Redesigning a minibinder against a Vagococcus thioesterase-like protein

The target was a fluoroacetyl-CoA-specific thioesterase-like domain-containing protein from Vagococcus.

Target sequence: MSVFNYQAEAQHTASAIGSGELEVVATPALIAFAENACHQLVDLAAGETSVGTFIELNHLKASRIPEEIKVDVKDVTREGNRLSFIFEIRDSSHLIATGKHQRAIVDVDRFLSSIK

Starting binder sequence: DDDDDWELVNPMPAKYKDIFGEKKKARLFIYKDKDGNRLAAVYEEDDDDDDLKLVAMVYLGKS

A model of the two together, with the target as the first chain:
Amino acid sequence: MSVFNYQAEAQHTASAIGSGELEVVATPALIAFAENACHQLVDLAAGETSVGTFIELNHLKASRIPEEIKVDVKDVTREGNRLSFIFEIRDSSHLIATGKHQRAIVDVDRFLSSIK
Amino acid sequence: DDDDDWELVNPMPAKYKDIFGEKKKARLFIYKDKDGNRLAAVYEEDDDDDDLKLVAMVYLGKS
Repeated sequence: MSVFNYQAEAQHTASAIGSGELEVVATPALIAFAENACHQLVDLAAGETSVGTFIELNHLKASRIPEEIKVDVKDVTREGNRLSFIFEIRDSSHLIATGKHQRAIVDVDRFLSSIK
Repeated sequence: DDDDDWELVNPMPAKYKDIFGEKKKARLFIYKDKDGNRLAAVYEEDDDDDDLKLVAMVYLGKS
């Protein structure tokens, strides 16, 4: 079990992109926090990196800003070069989201060549 | 290399259900600079076409 903390601020709301007035944490920001938390749990050998292959999130409850967001990675399972993560996200008061994420470990040079 | 440009790591499909129960499809783009700082750009996909709308830009720093 690993917990990662993020501070949700004005830049993490719909209003930060100039489209809204609500001072609540946007669902896409939670997705970004969760991906960031999961990537930090991957052990890599020299010349390797990990890349996300998908992420799914259910946003259960709105949070006002500013707010401390905790991503709790509940489970990490590895099968070969693939890693699967189950996570929960909480604000200071409630469980606000749940989800899952998958990553693949790849060779850095080969991967960068393939996305040019 | 003295270039400060962000390099795309990989686009990734994302799915989410918002607080109103509406299911959304998205594409997450993770960028990294030469110092290891990470930036996430999240785009929402329209079900009817190829259009992407930027809905979040998240600076994640060196973690």

All structures and outcomes here were computed from models of the interface, not measured.

1. The first trial applied D18E/L54I/S63E to the starting binder. D18 had only grazed target T27 and H59, L54 target I17, and S63 target H39 and Q40. Computed binding went down sharply, so the starting binder remained the working design. The variant could not be placed reliably on the target, which such faint original contacts did not explain.

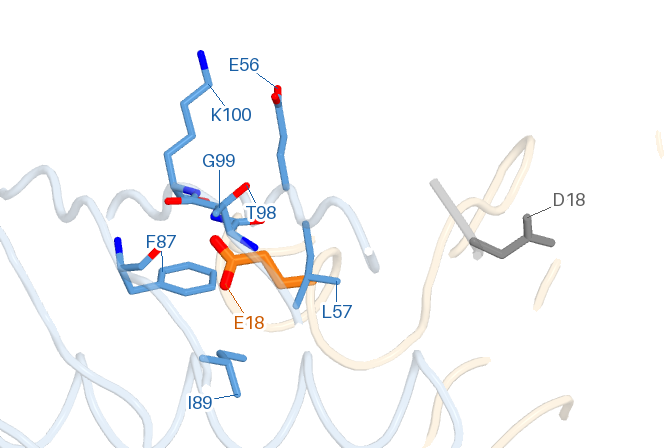
D18E is overlaid on the earlier pose with target E56, L57 and K100, the old side chain in gray, the new in orange and the target's residues in blue. Throughout, dashed lines are the polar contacts of just the one model drawn; a bond that most other predictions lack is treated as absent in the text.

2. M12G/P13I altered the binder's first strand. M12 had rested against target G52 through I55 and H101, while P13 touched target T53 and shared a backbone hydrogen bond with I55. The variant underperformed badly in silico and had no dependable pose. Glycine removes a side chain and loosens the backbone, which may have undermined this strand, though losing the proline could also have mattered.

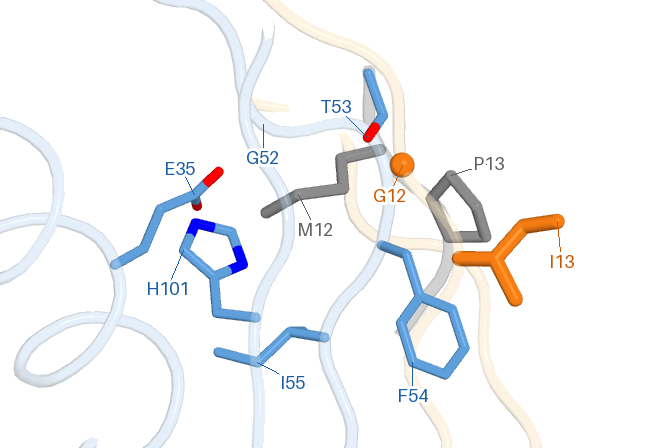
M12G/P13I is shown with target G52, T53, F54, I55 and H101.

3. I19T/R38L replaced a loop residue lying against target H59, K61 and A62, and an arginine that formed a salt bridge with target E35 and a hydrogen bond with H39. The result was expected to be a far weaker binder, and its placement was uncertain. Leucine can make neither polar interaction and threonine offers less nonpolar surface, so either change could have been responsible.

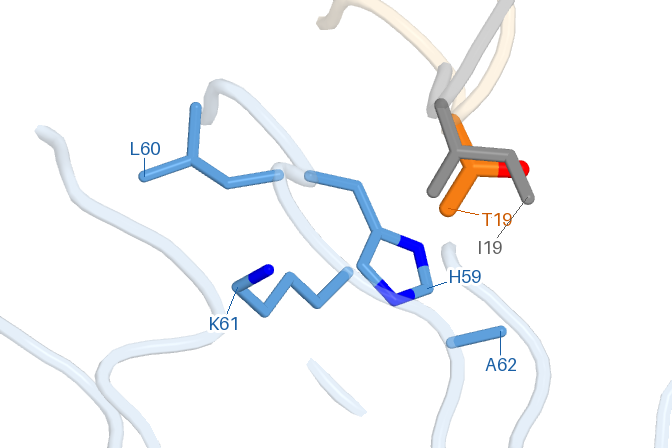
I19T appears beside target H59, L60, K61 and A62.

4. Next came N10S/V55I. N10 had touched target V51 and F111 and hydrogen-bonded to the backbone of G52, while V55 met target P28. Computed binding held about level, and the working design was kept. S10 retained only the V51 contact, and binder I55 still met P28. Binder S63 gained a hydrogen bond to target N36 and contact with Q40, perhaps offsetting the losses.

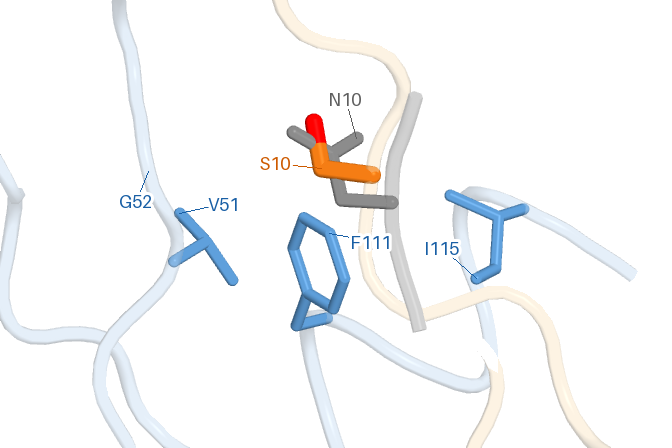
N10S is shown with target V51, G52, F111 and I115.

5. V42I/V55I enlarged two valines that both leaned on P28, in a target helix. The variant performed much like the working design in silico and was not adopted. Both isoleucines still touched P28 without finding new partners, suggesting room for slightly larger nonpolar groups but no reward for them.

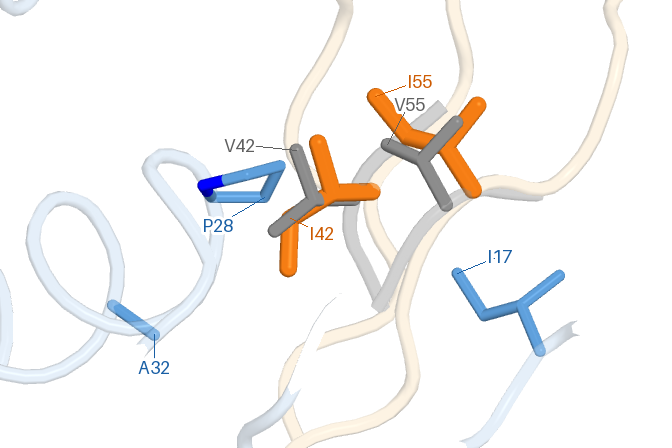
V42I/V55I appears with target I17, P28 and A32.

6. In A14L/V42D, the alanine had only brushed target I55, while the valine sat against target P28. Computed binding fell steeply, and no convincing complex emerged. Since isoleucine had been tolerated at position 42, the cost of burying a charge against the proline ring was a plausible cause, although A14L was not tested separately.

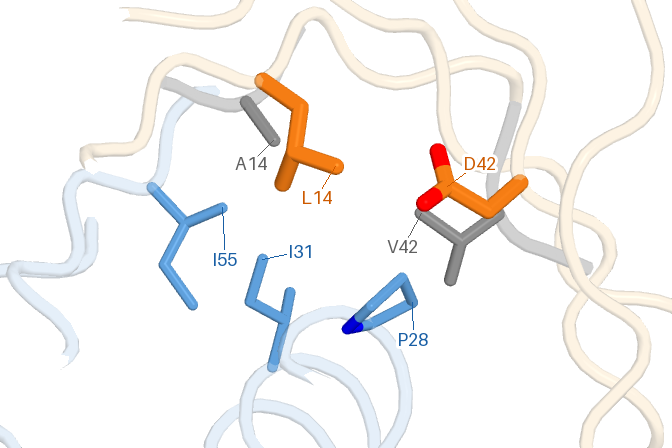
A14L/V42D is drawn with target P28, I31 and I55.

7. M12I/Y16Q exchanged the methionine lying along target G52 through I55 and H101, and a tyrosine covering target T27, I31 and L57. This design greatly underperformed in silico, with no trustworthy pose. Isoleucine lacks methionine's flexible reach and glutamine lacks an aromatic face, so packing may have suffered at either site.

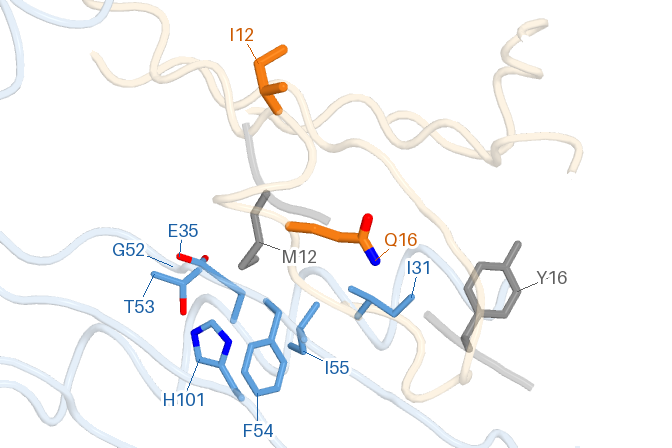
M12I/Y16Q is overlaid on the earlier pose with target I31, T53, I55 and H101.

8. I19Q/V42A changed the loop contact with target H59, K61 and A62, and a contact with target P28. A much weaker binder was predicted, and its position was unresolved. A more polar residue at 19 and a smaller one at 42 may each have given up useful nonpolar packing.

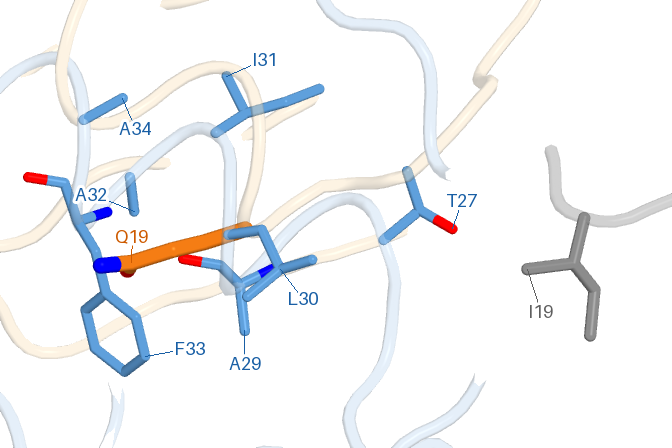
I19Q is superimposed on the earlier pose with target T27, A29, I31 and F33.

9. V9L/M57L involved the rim, where V9 skimmed target V51, F111 and I115, and M57 skimmed target Q11. Computed binding was essentially unchanged, so the working design stayed. Neither leucine made a lasting target contact, suggesting that these side chains contributed little.

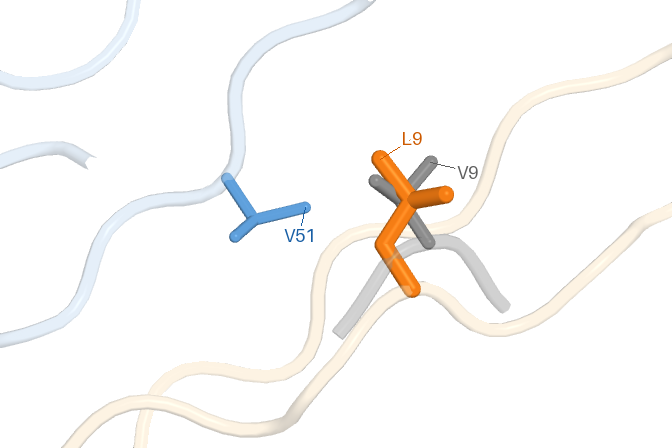
V9L is shown with target V51.

10. R38Q/A56K/S63Q replaced the arginine bonded to target E35 and H39, an alanine against target P28, and the serine grazing target H39 and Q40. Computed binding dropped a long way, leaving no reliable pose. Losing the salt bridge or crowding P28 with a long, charged lysine could have explained it, but the changes could not be separated.

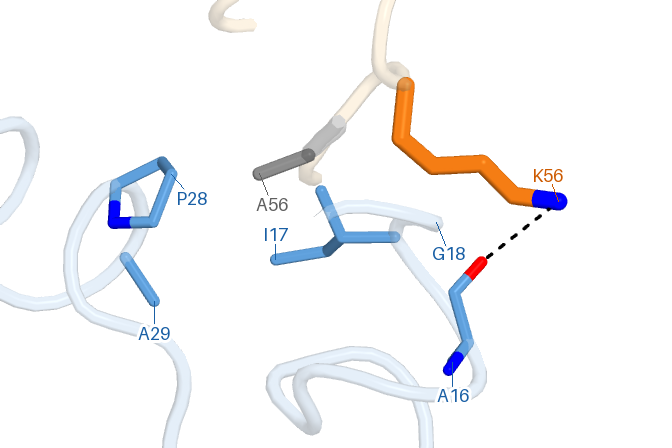
A56K appears with target I17, P28 and A29.

11. K15R/L60F followed. K15 had paired through its backbone with target I55 and L57, and L60 had touched target F33 and N36. The variant outperformed the working design in silico and replaced it. R15 kept the backbone pairing, F60 added target Y6 and A32 to the leucine's contacts, and binder N10 gained a hydrogen bond to target R103. The broad ring probably covered this partly aromatic patch more fully, though neither change was tested alone.

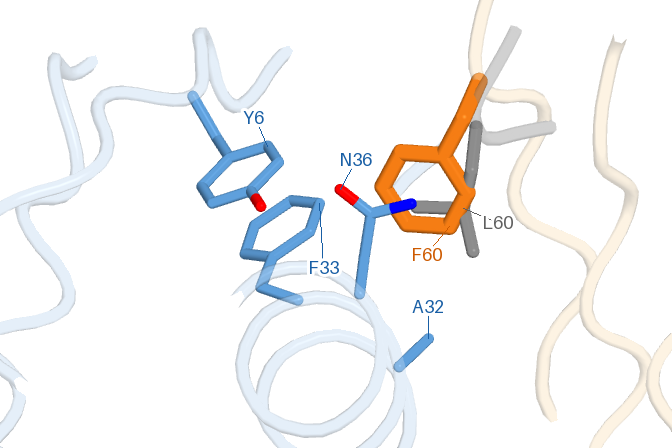
L60F is shown among target Y6, A32, F33 and N36.

12. D50G/K53R/S63Q was added to that design. D50 and K53 had no persistent target contacts, and S63 only brushed target Q40. Computed binding went up, and all three changes entered the working design. G50 and R53 still lacked steady partners, whereas Q63 hydrogen-bonded to target N36 and H39. Glutamine's longer reach may have helped, although it had not rescued trial 10 and indirect effects of the other changes remained possible.

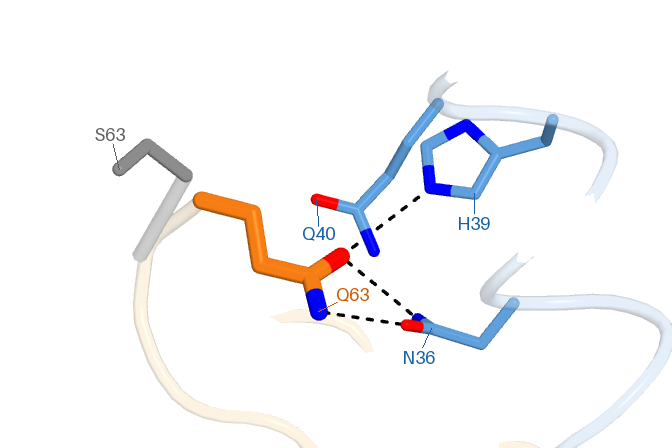
S63Q appears beside target N36, H39 and Q40.

13. I19L/K32L swapped the isoleucine now resting on target H59 and K61, and a lysine with no regular target partner. The variant was expected to be a much weaker binder and was set aside. L19 kept both contacts and added target A62, but binder P13 lost target F54 and Q63 lost its hydrogen bond to target N36. The binder may have shifted, as the local contacts did not explain so large a drop.

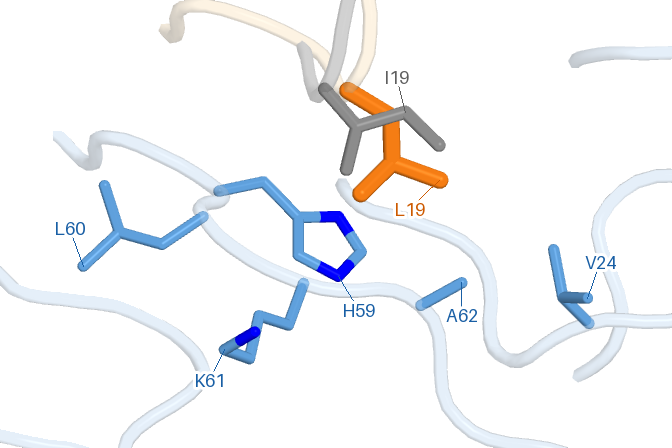
I19L is drawn with target V24, H59, K61 and A62.

14. A14M/D18S/Q63L altered two light contacts, A14 with target I55 and D18 with target T27 and H59, plus the glutamine bonded to target N36 and H39. It underperformed severely in silico and could not be positioned with confidence. Leucine's side chain cannot form hydrogen bonds, but the earlier serine had managed without them, so the first-strand changes may have contributed.

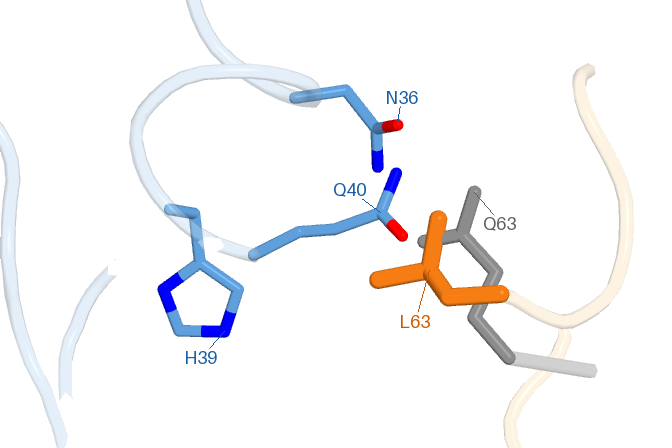
Q63L is shown with target N36, H39 and Q40.

15. In I19L/I30V/Y59F, I19 had touched target H59 and K61, I30 had touched target E35, and Y59 had no stable partner on the target. Computed binding went down heavily, with no credible pose, and the working design stood. Every replacement of I19 had accompanied a large loss, hinting that its exact shape mattered, although other changes were always present.

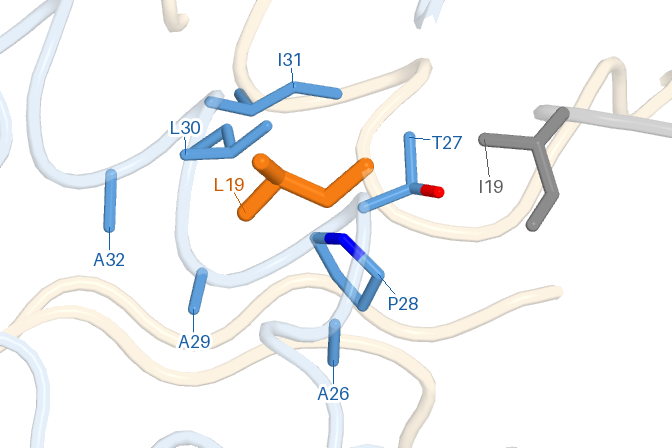
I19L is overlaid on the earlier pose with target T27, P28 and I31.

16. R15K/R38Y/F60L combined two reversions with a new change. Besides its backbone pairing, R15 by now formed a salt bridge with target E56. R38 bonded to target E35 and H39, and F60 covered target Y6, A32, F33 and N36. The variant underperformed the working design by a wide margin in silico. K15 kept the pairing and touched E56 without the salt bridge, Y38 merely grazed H39, and L60 retained only N36. Lost charge pairing and reduced packing probably both counted.

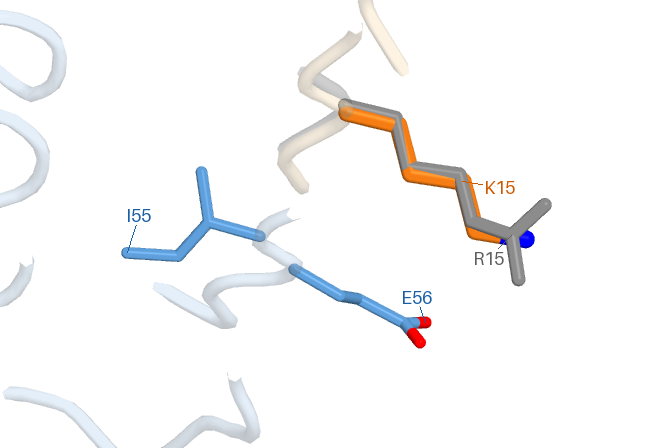
R15K appears with target I55 and E56.

The best design came from trial 12 and carried K15R/D50G/K53R/L60F/S63Q. It had a confidently modelled interface and was expected to be a far stronger binder than the starting design.

Final sequence: DDDDDWELVNPMPARYKDIFGEKKKARLFIYKDKDGNRLAAVYEEDDDDGDLRLVAMVYFGKQ

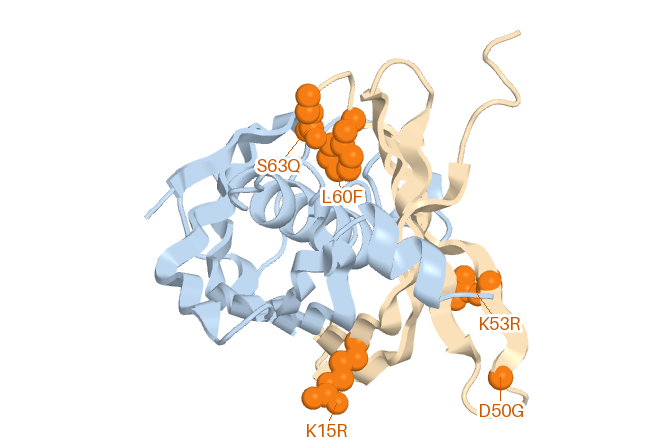
The final complex shows the target in pale blue and the binder in pale orange, with side chains that differ from the start as orange spheres.

For this target, the predictions favored a binder strand whose backbone at positions 13, 15 and 17 paired with target I55, L57 and H59. Around it sat a flexible methionine at 12 reaching target T53 and H101, an aromatic residue at 16 over target T27 and I31, and isoleucine at 19 against target H59 and K61. On the target's helical surface, they favored compact nonpolar residues at binder positions 42, 55 and 56 around P28, valine at 58 against A32 and F33, and phenylalanine at 60 extending from there to Y6.

The favored polar contacts were arginines at binder positions 15 and 38 facing target E56 and E35, and glutamine at 63 reaching target N36 and H39. Because changes always came in groups, the warnings are tentative: the predictions argued against replacing binder M12, Y16, I19 or R38, shrinking V42, or placing a charge against target P28.